# Designing a minibinder for the YwpF-like protein

The target is the YwpF-like protein from Bacilli.

Target sequence: MKTFKMISINIFHEGKFHDYPLIDGIIINQENSHRMWILEMFIEGKHKSFFEAKMSKDELIETKVVISYPENEPAAFHVAIMNVKQIGENISVLMKGRLKRARSQYAEQLLEQLIDEGLSGQELLGKFESDMRSRPRLKKDRQNEELTKK

Starting binder sequence: NEMEVLRERLGEALRFMYVAAVYQDEAKFKRYLREFARLLRKVGDDPEARRRAERLAEWFGAKLQ

Structure prediction before any mutation:
């Protein structure tokens, strides 16, 4: 297992990403066959009811997390809230989930989509090369946005 | 070196404490908390790891010693 500092976290709800200022934050890559990560955010206690509601509904939450250094690009995680605990005036929120980009990169997702559309051989290669230049939005990206819109 | 190995083992104990906390396994958590405390005494000081372990211990009404 490997541990990383969580520098910042933004959580998608009500149609946009919201910043949750961290008192402390940690990310653990379990490095198991399920590619599961553990996240903790230690934040102000005023958010307790919100995260308890997410936990009770077993809702998957889209997050953007800056890992280790402030200058790093945000990583996307899809997480479930596992536990919420009041500690003084604050809460500890334990989450588990998958790194969205660790499953696929744009190139890999594009290739999968083109294969699913029935392309092969030189047609696949030509379309893949063209789409890598133009970077069209993938079907998977549109479906994810549709599911998270409110 | 030996200190580097001890710090790695301390971090591992903390990671297993997080796993146990996520799955609400109190017995496993308390076992790793004891191992963490033992390693912390050998390492001397790791205030970030200590604060995290103390925070997690509150989940089970336990204390780091």
């Amino acid at each position: 297992m490997k541990t990383f500092k969580m520098i910042s976290i933004n959580i998608f709800h009500e149609g946009k990403f919201h910043d949750y200022p961290l008192i402390d934050g940690i990310i653990i890559n379990q490095e198991n066959s399920h590619r599961m990560w553990i996240l903790e955010m230690f934040i102000e206690g005023k958010h307790k009811s919100f995260f308890e509601a997410k936990m009770s509904k077993d809702e998957l939450i889209e997050t953007k997390v800056v890992i280790s250094y402030p200058e790093n690009e945000p990583a996307a995680f899809h997480v479930a809230i596992m536990n919420v605990k009041q500690i003084g005036e604050n809460i500890s929120v334990l989450m588990k989930g998958r790194l969205k980009r660790a499953r696929s990169q744009y190139a890999e997702q594009l290739l999968e989509q083109l294969i699913d559309e029935g392309l092969s051989g030189q047609e696949l290669l030509g379309k893949f090369e063209s789409d890598m230049r133009s970077r069209p939005r993938l079907k998977k990206d549109r479906q994810n946005e549709e599911l998270t819109k409110k | 070196n030996e200190m580097e190995v001890l710090r790695e083992r301390l971090g591992e104990a903390l990671r297993f404490m997080y796993v146990a906390a996520v799955y609400q396994d109190e017995a496993k958590f308390k076992r790793y908390l004891r191992e963490f405390a033992r390693l912390l005494r050998k390492v001397g000081d790791d205030p970030e790891a200590r604060r995290r372990a103390e925070r997690l211990a509150e989940w089970f009404g336990a204390k780091l010693q």

Every structure and binding outcome described here is a computational prediction, not a measurement.

## Round 1

Problem: Arg15, in the binder's first helix, lies against target Met1, Lys2, Thr3 and Ile28, hydrogen bonding to Thr3 and the Met1 backbone. What does R15F do?

Solution: It is expected to hurt badly, so the starting design stays. The binder no longer has a reliably predicted placement. A likely reason is that phenylalanine lacks the flexible, positively charged arm that donates a hydrogen bond to the target backbone.

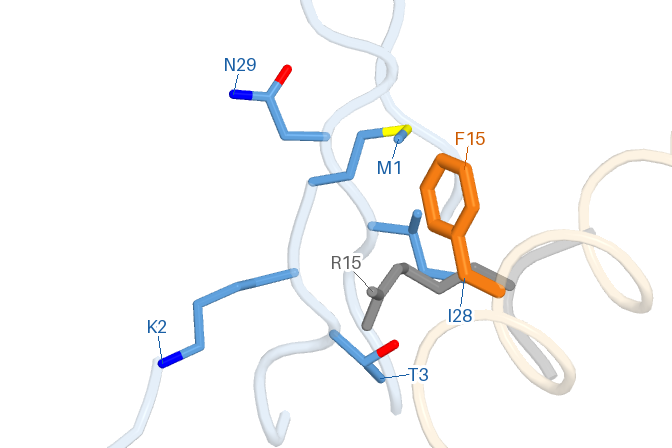
R15F beside target Met1, Lys2, Thr3 and Ile28, with the old side chain gray, the new one orange and target residues blue. Each close-up shows one of several predicted models, with close polar atoms joined by dashes; some don't hold up in repeat predictions, and the text doesn't count them.

## Round 2

Problem: Gln24, in a binder loop, touches target Asn83 and hydrogen bonds to it. How does Q24R compare with the starting design?

Solution: Q24R scores above it and is carried forward. Arginine keeps the interactions with Asn83 and adds a hydrogen bond to the backbone of target Met82. Its longer reach probably explains the gain. Elsewhere, binder Arg55 picks up target Ser92, while binder Arg52 loses its bond to the backbone of target Gly25.

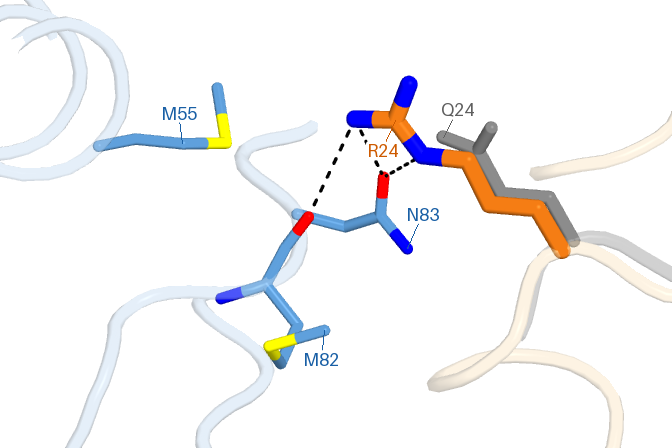
Q24R with target Met55, Met82 and Asn83.

## Round 3

Problem: Arg55, in the binder's third helix, forms salt bridges with target Asp24 and Glu40 and rests against Phe42, Ile87 and Ser92. What follows from R55E?

Solution: The change is predicted to be very harmful and is dropped. No dependable bound arrangement emerges. Reversing the charge presumably turns attraction to the target's acidic side chains into repulsion.

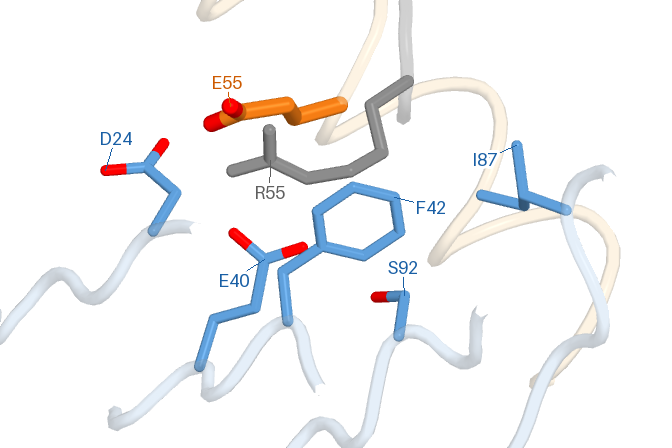
R55E laid onto the earlier design's pose, with target Asp24, Glu40, Phe42, Ile87 and Ser92.

## Round 4

Problem: Leu56, also in the binder's third helix, makes a nonpolar contact with target Leu94. How does L56Y fare?

Solution: It scores far below the best design so far, and leucine stays. Tyrosine touches target Glu40 as well as Leu94, but binder Tyr18 loses its hydrogen bond to Glu40 and its contact with Leu94. The bond from binder Arg15 to target Thr3 also goes. The larger, more polar side chain seems to disturb a site that suits leucine.

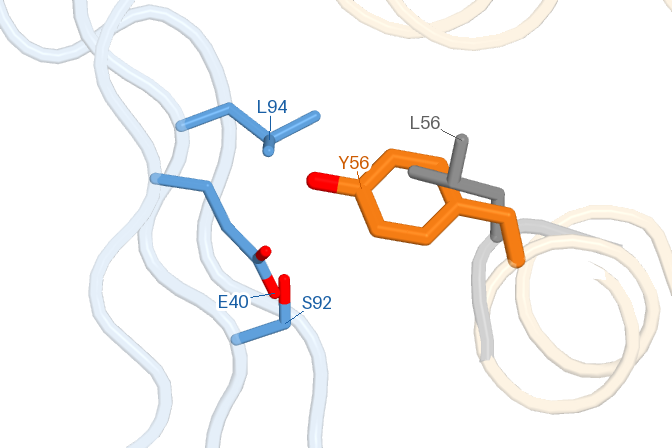
L56Y near target Glu40, Ser92 and Leu94.

## Round 5

Problem: Binder Arg15 contacts target Met1, Lys2 and Ile28 and hydrogen bonds to Thr3 and the Met1 backbone. What is the effect of R15V?

Solution: R15V is expected to hurt greatly and is not kept. Valine still meets Met1 and Ile28, but the hydrogen bonds vanish, and binder Val19 loses touch with target Met1. Nonpolar contact alone appears insufficient at this position.

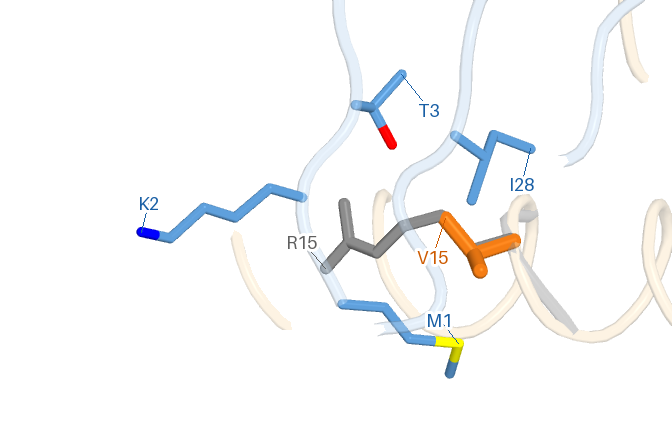
R15V with target Met1, Lys2, Thr3 and Ile28.

## Round 6

Problem: Phe16, in the binder's first helix, leans on target Met1. What happens with F16Q?

Solution: The change is predicted to be helpful and joins Q24R in the best design so far. Glutamine touches the same methionine, so the contacts do not explain the gain. Possibly a polar side chain suits this spot better than a large hydrophobic ring.

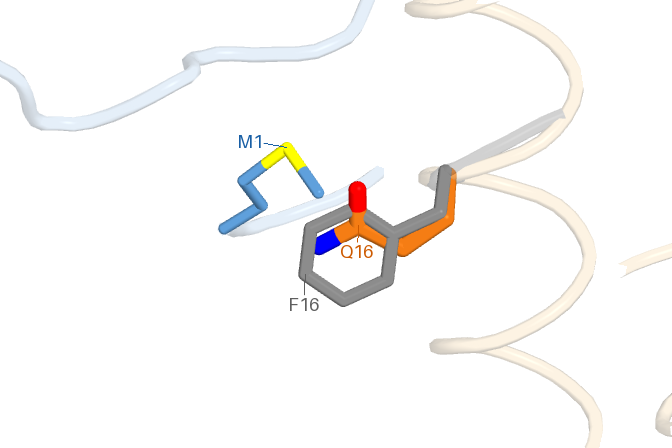
F16Q next to target Met1.

## Round 7

Problem: Trp59, in the binder's third helix, covers the target strand residues Asn83, Val84, Lys85 and Leu94. How does W59F compare?

Solution: It is expected to help, making F16Q+Q24R+W59F the best design so far. Phenylalanine keeps those partners and adds target Ser92, while binder Glu58 gains contact with target Lys85. The smaller ring may settle more easily against the strands, although binder Val19 loses target Ile38 and binder Val22 loses its backbone hydrogen bond to target Asn83.

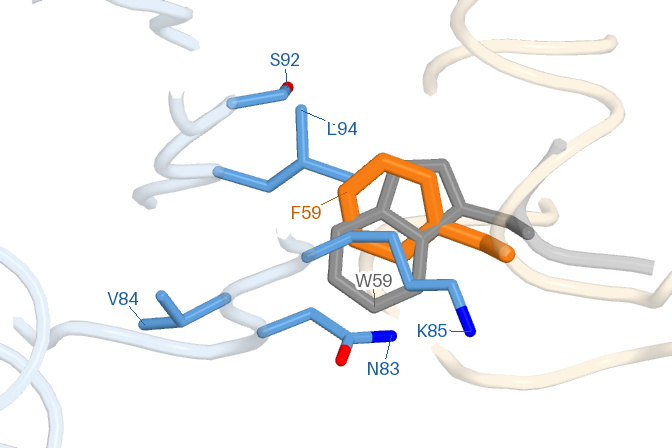
W59F with target Asn83, Val84, Lys85, Ser92 and Leu94.

## Round 8

Problem: The binder's loop residue Arg24 hydrogen bonds to target Asn83 and the backbone of Met82. What does R24N do?

Solution: This variant scores far below the best design so far, so arginine remains. Asparagine makes no lasting contact with the target, and renewed contact between binder Val19 and target Ile38 does not compensate. Shorter than either glutamine or arginine, it probably cannot span the gap.

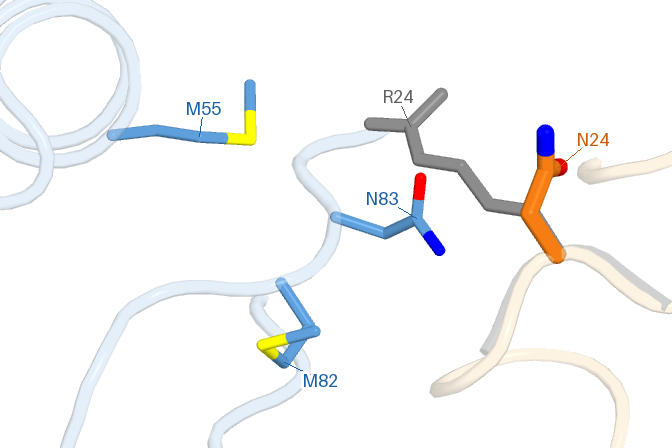
R24N with target Met55, Met82 and Asn83.

## Round 9

Problem: Val22, in the binder's first helix, sits against the target's hydrophobic Ile38, Met82 and Leu94. What comes of V22A?

Solution: It is predicted to be harmless but brings no gain, and valine stays. Alanine retains Ile38 and Leu94 and gives up Met82, which binder Tyr23 now touches. That neighbor may make up for the smaller side chain.

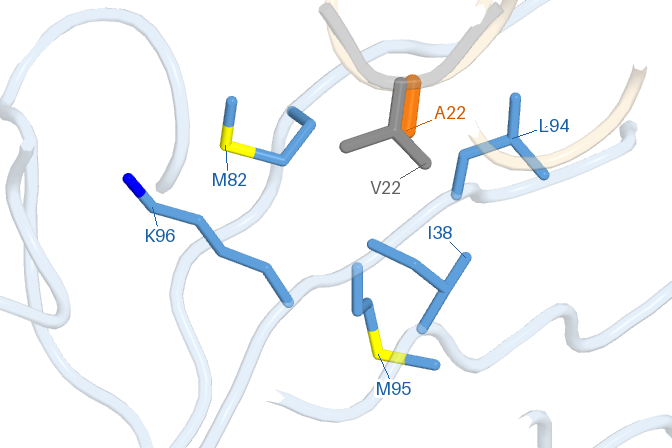
V22A beside target Ile38, Met82 and Leu94.

## Round 10

Problem: Binder Leu56 rests on target Leu94. How does the design respond to L56Q?

Solution: The change is expected to hurt severely and is discarded. The binder cannot be placed on the target with any certainty. Since glutamine is close to leucine in size, the result suggests that hydrophobic character matters here.

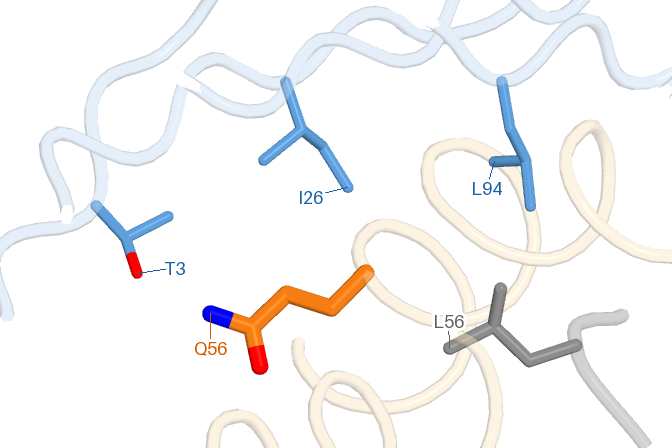
L56Q laid onto the earlier design's pose, with target Thr3, Ile26 and Leu94.

## Round 11

Problem: Binder Val22 touches target Ile38, Met82 and Leu94. What is predicted for V22I, which adds one carbon?

Solution: It scores level with the best design so far and is not adopted. Isoleucine holds the same partners and reaches target Met95, while binder Val19 regains target Ile38. The patch apparently has room for a slightly larger side chain, but extra contact need not mean stronger predicted binding.

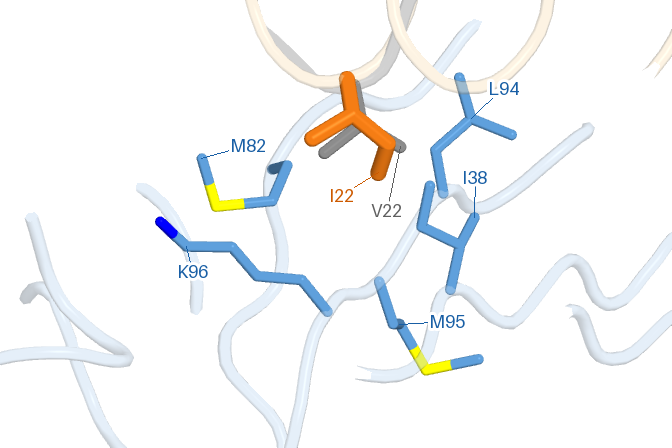
V22I with target Ile38, Met82, Leu94 and Met95.

## Round 12

Problem: The partner of binder Leu56 is still target Leu94. Where does L56H leave the design?

Solution: L56H is predicted to be very harmful, and leucine is retained. The binder shifts, with histidine touching and hydrogen bonding to target Glu108. Binder Arg55 loses target Ser92, and binder Glu58 loses target Lys85 and Ile87. Histidine probably fits the original nonpolar site poorly, and its new bond belongs to a less favorable arrangement.

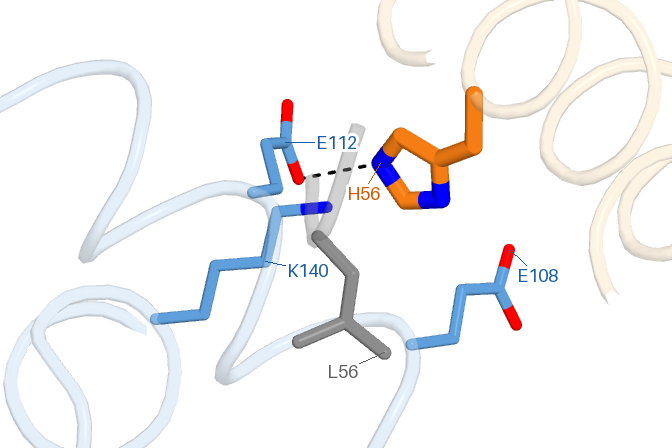
L56H with the old binder laid onto the new pose, near target Glu108, Glu112 and Lys140.

## Round 13

Problem: Binder Phe59 lies across target Asn83, Val84, Lys85, Ser92 and Leu94. What does adding a hydroxyl through F59Y do?

Solution: It is expected neither to help nor to hurt, so phenylalanine stays. Tyrosine preserves the ring contacts and hydrogen bonds to the side chain and backbone of Ser92. Those bonds may only repay the cost of taking the hydroxyl out of water.

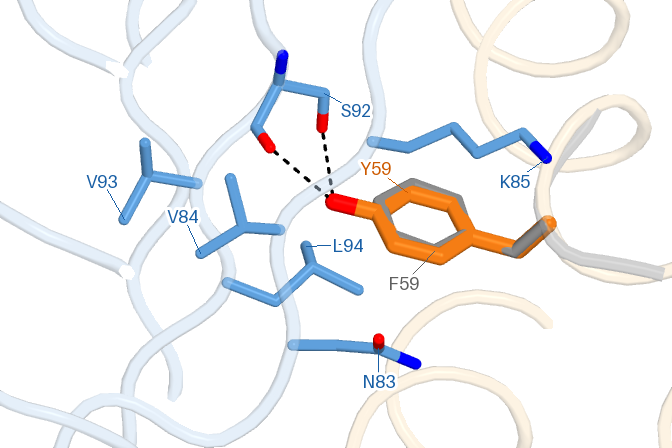
F59Y with target Asn83, Val84, Lys85, Ser92 and Leu94.

## Round 14

Problem: Tyr23, at the end of the binder's first helix, touches target Lys96. How does Y23E fare?

Solution: The variant scores about the same as the best design so far and is set aside. Despite its charge, glutamate forms no persistent contact with Lys96 or any other target residue, while binder Val19 regains target Ile38. The tyrosine contact seems to contribute little.

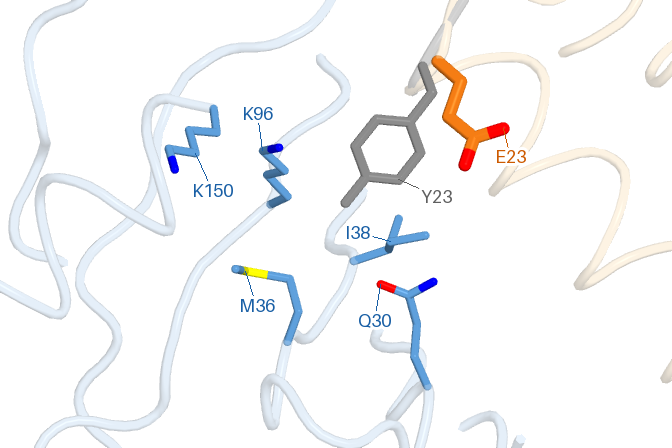
Y23E near target Gln30, Met36, Ile38 and Lys96.

## Round 15

Problem: Glu58, in the binder's third helix, lies alongside target Lys85 and Ile87. What is the effect of E58Y?

Solution: The swap is predicted to be harmless, with no advantage, and glutamate is kept. Tyrosine meets the same target residues, which suggests that a negative charge is not essential here, even beside a lysine.

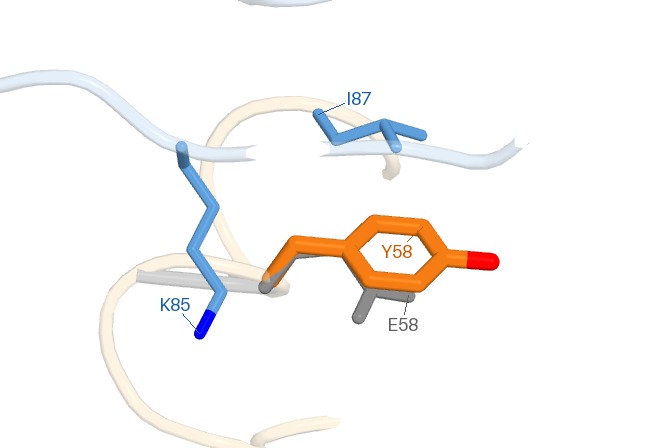
E58Y beside target Lys85 and Ile87.

## Round 16

Problem: Binder Val22 occupies the patch formed by target Ile38, Met82 and Leu94. What happens with V22W?

Solution: It scores far below the best design so far and is dropped. Tryptophan keeps Ile38 and Met82 but leaves Leu94, spreading to target Gln30, Met36 and Lys96. Binder Ala21 and Arg24 lose their hydrogen bonds to target Asn83, and binder Tyr23 loses target Lys96. The bulky ring probably pushes its neighbors out of place in a way that alanine and isoleucine do not.

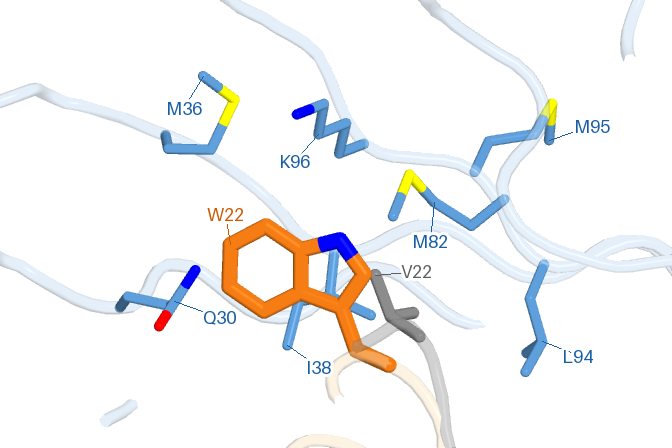
V22W with target Gln30, Met36, Ile38, Met82, Leu94 and Lys96.

## Round 17

Problem: Tyr18, in the binder's first helix, contacts target Ile26, Ile28, Glu40 and Leu94 and hydrogen bonds to Glu40. What does Y18A do?

Solution: Y18A is predicted to be harmless, though it is not carried forward. Alanine only grazes target Ile28 and Ile38. Binder Ala21 loses its bond to target Asn83, and binder Leu56 loses target Leu94. In return, binder Arg15 settles against target Thr3, and binder Arg52 bonds to the backbone of target Gly25. These gains may offset the losses, but the contacts do not fully explain the tolerance.

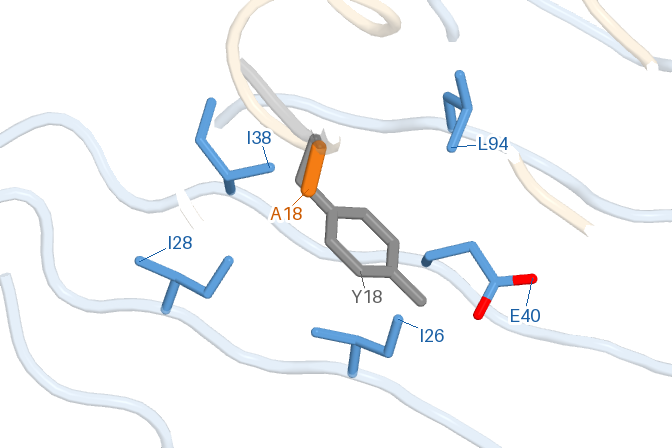
Y18A with target Ile26, Ile28, Ile38, Glu40 and Leu94.

## Round 18

Problem: Binder Arg15 runs along target Met1, Lys2 and Ile28, with hydrogen bonds to Thr3 and the Met1 backbone. How does R15K compare?

Solution: It scores on a par with the best design so far, which keeps arginine. Lysine touches target Met1, Thr3 and Ile28 and preserves the bond to the Met1 backbone, though not the one to Thr3. Set against phenylalanine and valine, this points to a need for a long, positively charged hydrogen bond donor.

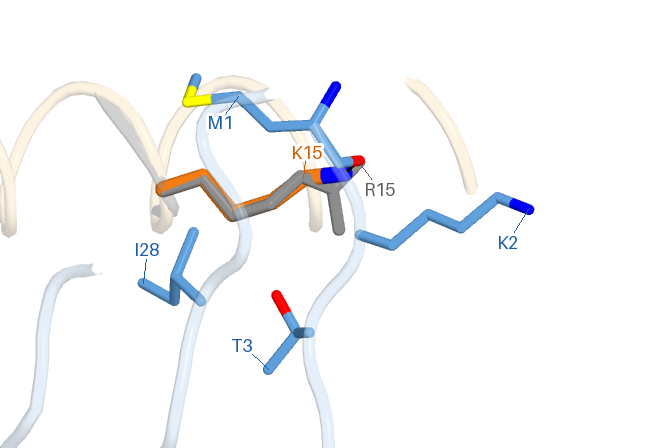
R15K beside target Met1, Lys2, Thr3 and Ile28.

## Round 19

Problem: Binder Arg55 pairs with the charges of target Asp24 and Glu40 and touches Phe42, Ile87 and Ser92. What follows from R55Q?

Solution: The change is expected to hurt greatly and is rejected. Glutamine forms no salt bridges and merely brushes Phe42 and Ile87. Binder Gln16, Leu56 and Glu58 also lose target Met1, Leu94 and Lys85, respectively. Because a neutral replacement fares poorly just as an acidic one does, arginine's positive charge and reach both seem valuable.

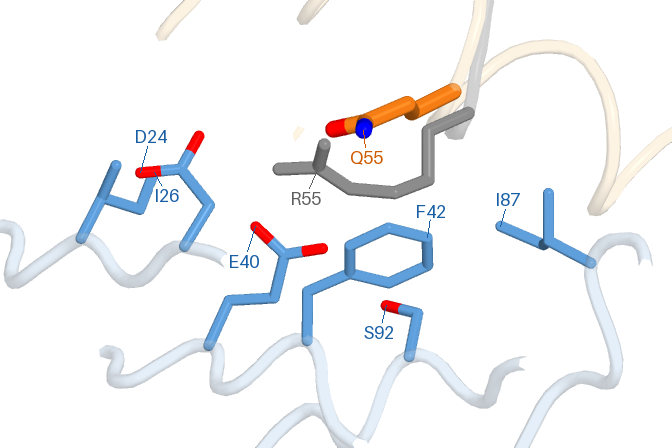
R55Q with target Asp24, Glu40, Phe42, Ile87 and Ser92.

## The final design

The best design overall is F16Q+Q24R+W59F. It scores far above the starting design, and its interface is predicted with confidence.

Final binder sequence: NEMEVLRERLGEALRQMYVAAVYRDEAKFKRYLREFARLLRKVGDDPEARRRAERLAEFFGAKLQ

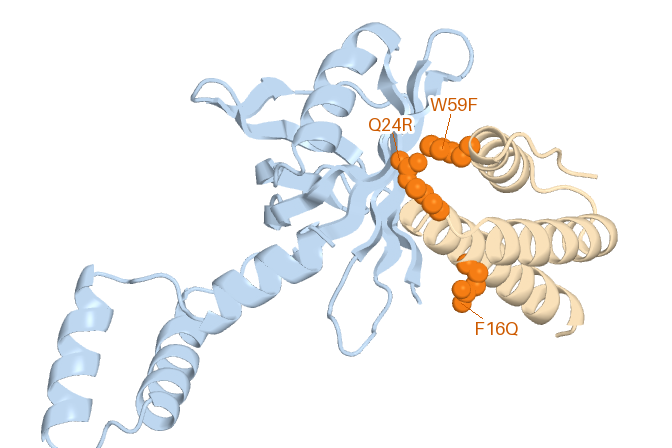
The final complex, with the target pale blue, the binder pale orange and the side chains changed by F16Q+Q24R+W59F as orange spheres.

## What this target wants from a binder

The predictions favor long, positively charged side chains at binder positions 15, 24 and 55. Arginine or lysine at 15 reaches the backbone of target Met1, arginine at 24 bonds to target Met82 and Asn83, and arginine at 55 pairs with target Asp24 and Glu40.

Around target Leu94, they favor nonpolar groups of suitable size: leucine at binder position 56, alanine, valine or isoleucine at 22, and the ring of phenylalanine or tyrosine over tryptophan at 59. Glutamine is preferred to phenylalanine at 16, for unclear reasons. Binder positions 18, 23 and 58 each tolerate the one replacement tried.

The changes to avoid in the binder, according to the predictions, are nonpolar residues at 15, a short side chain at 24, loss of the positive charge at 55, polar or aromatic replacements at 56, and anything as bulky as tryptophan at 22.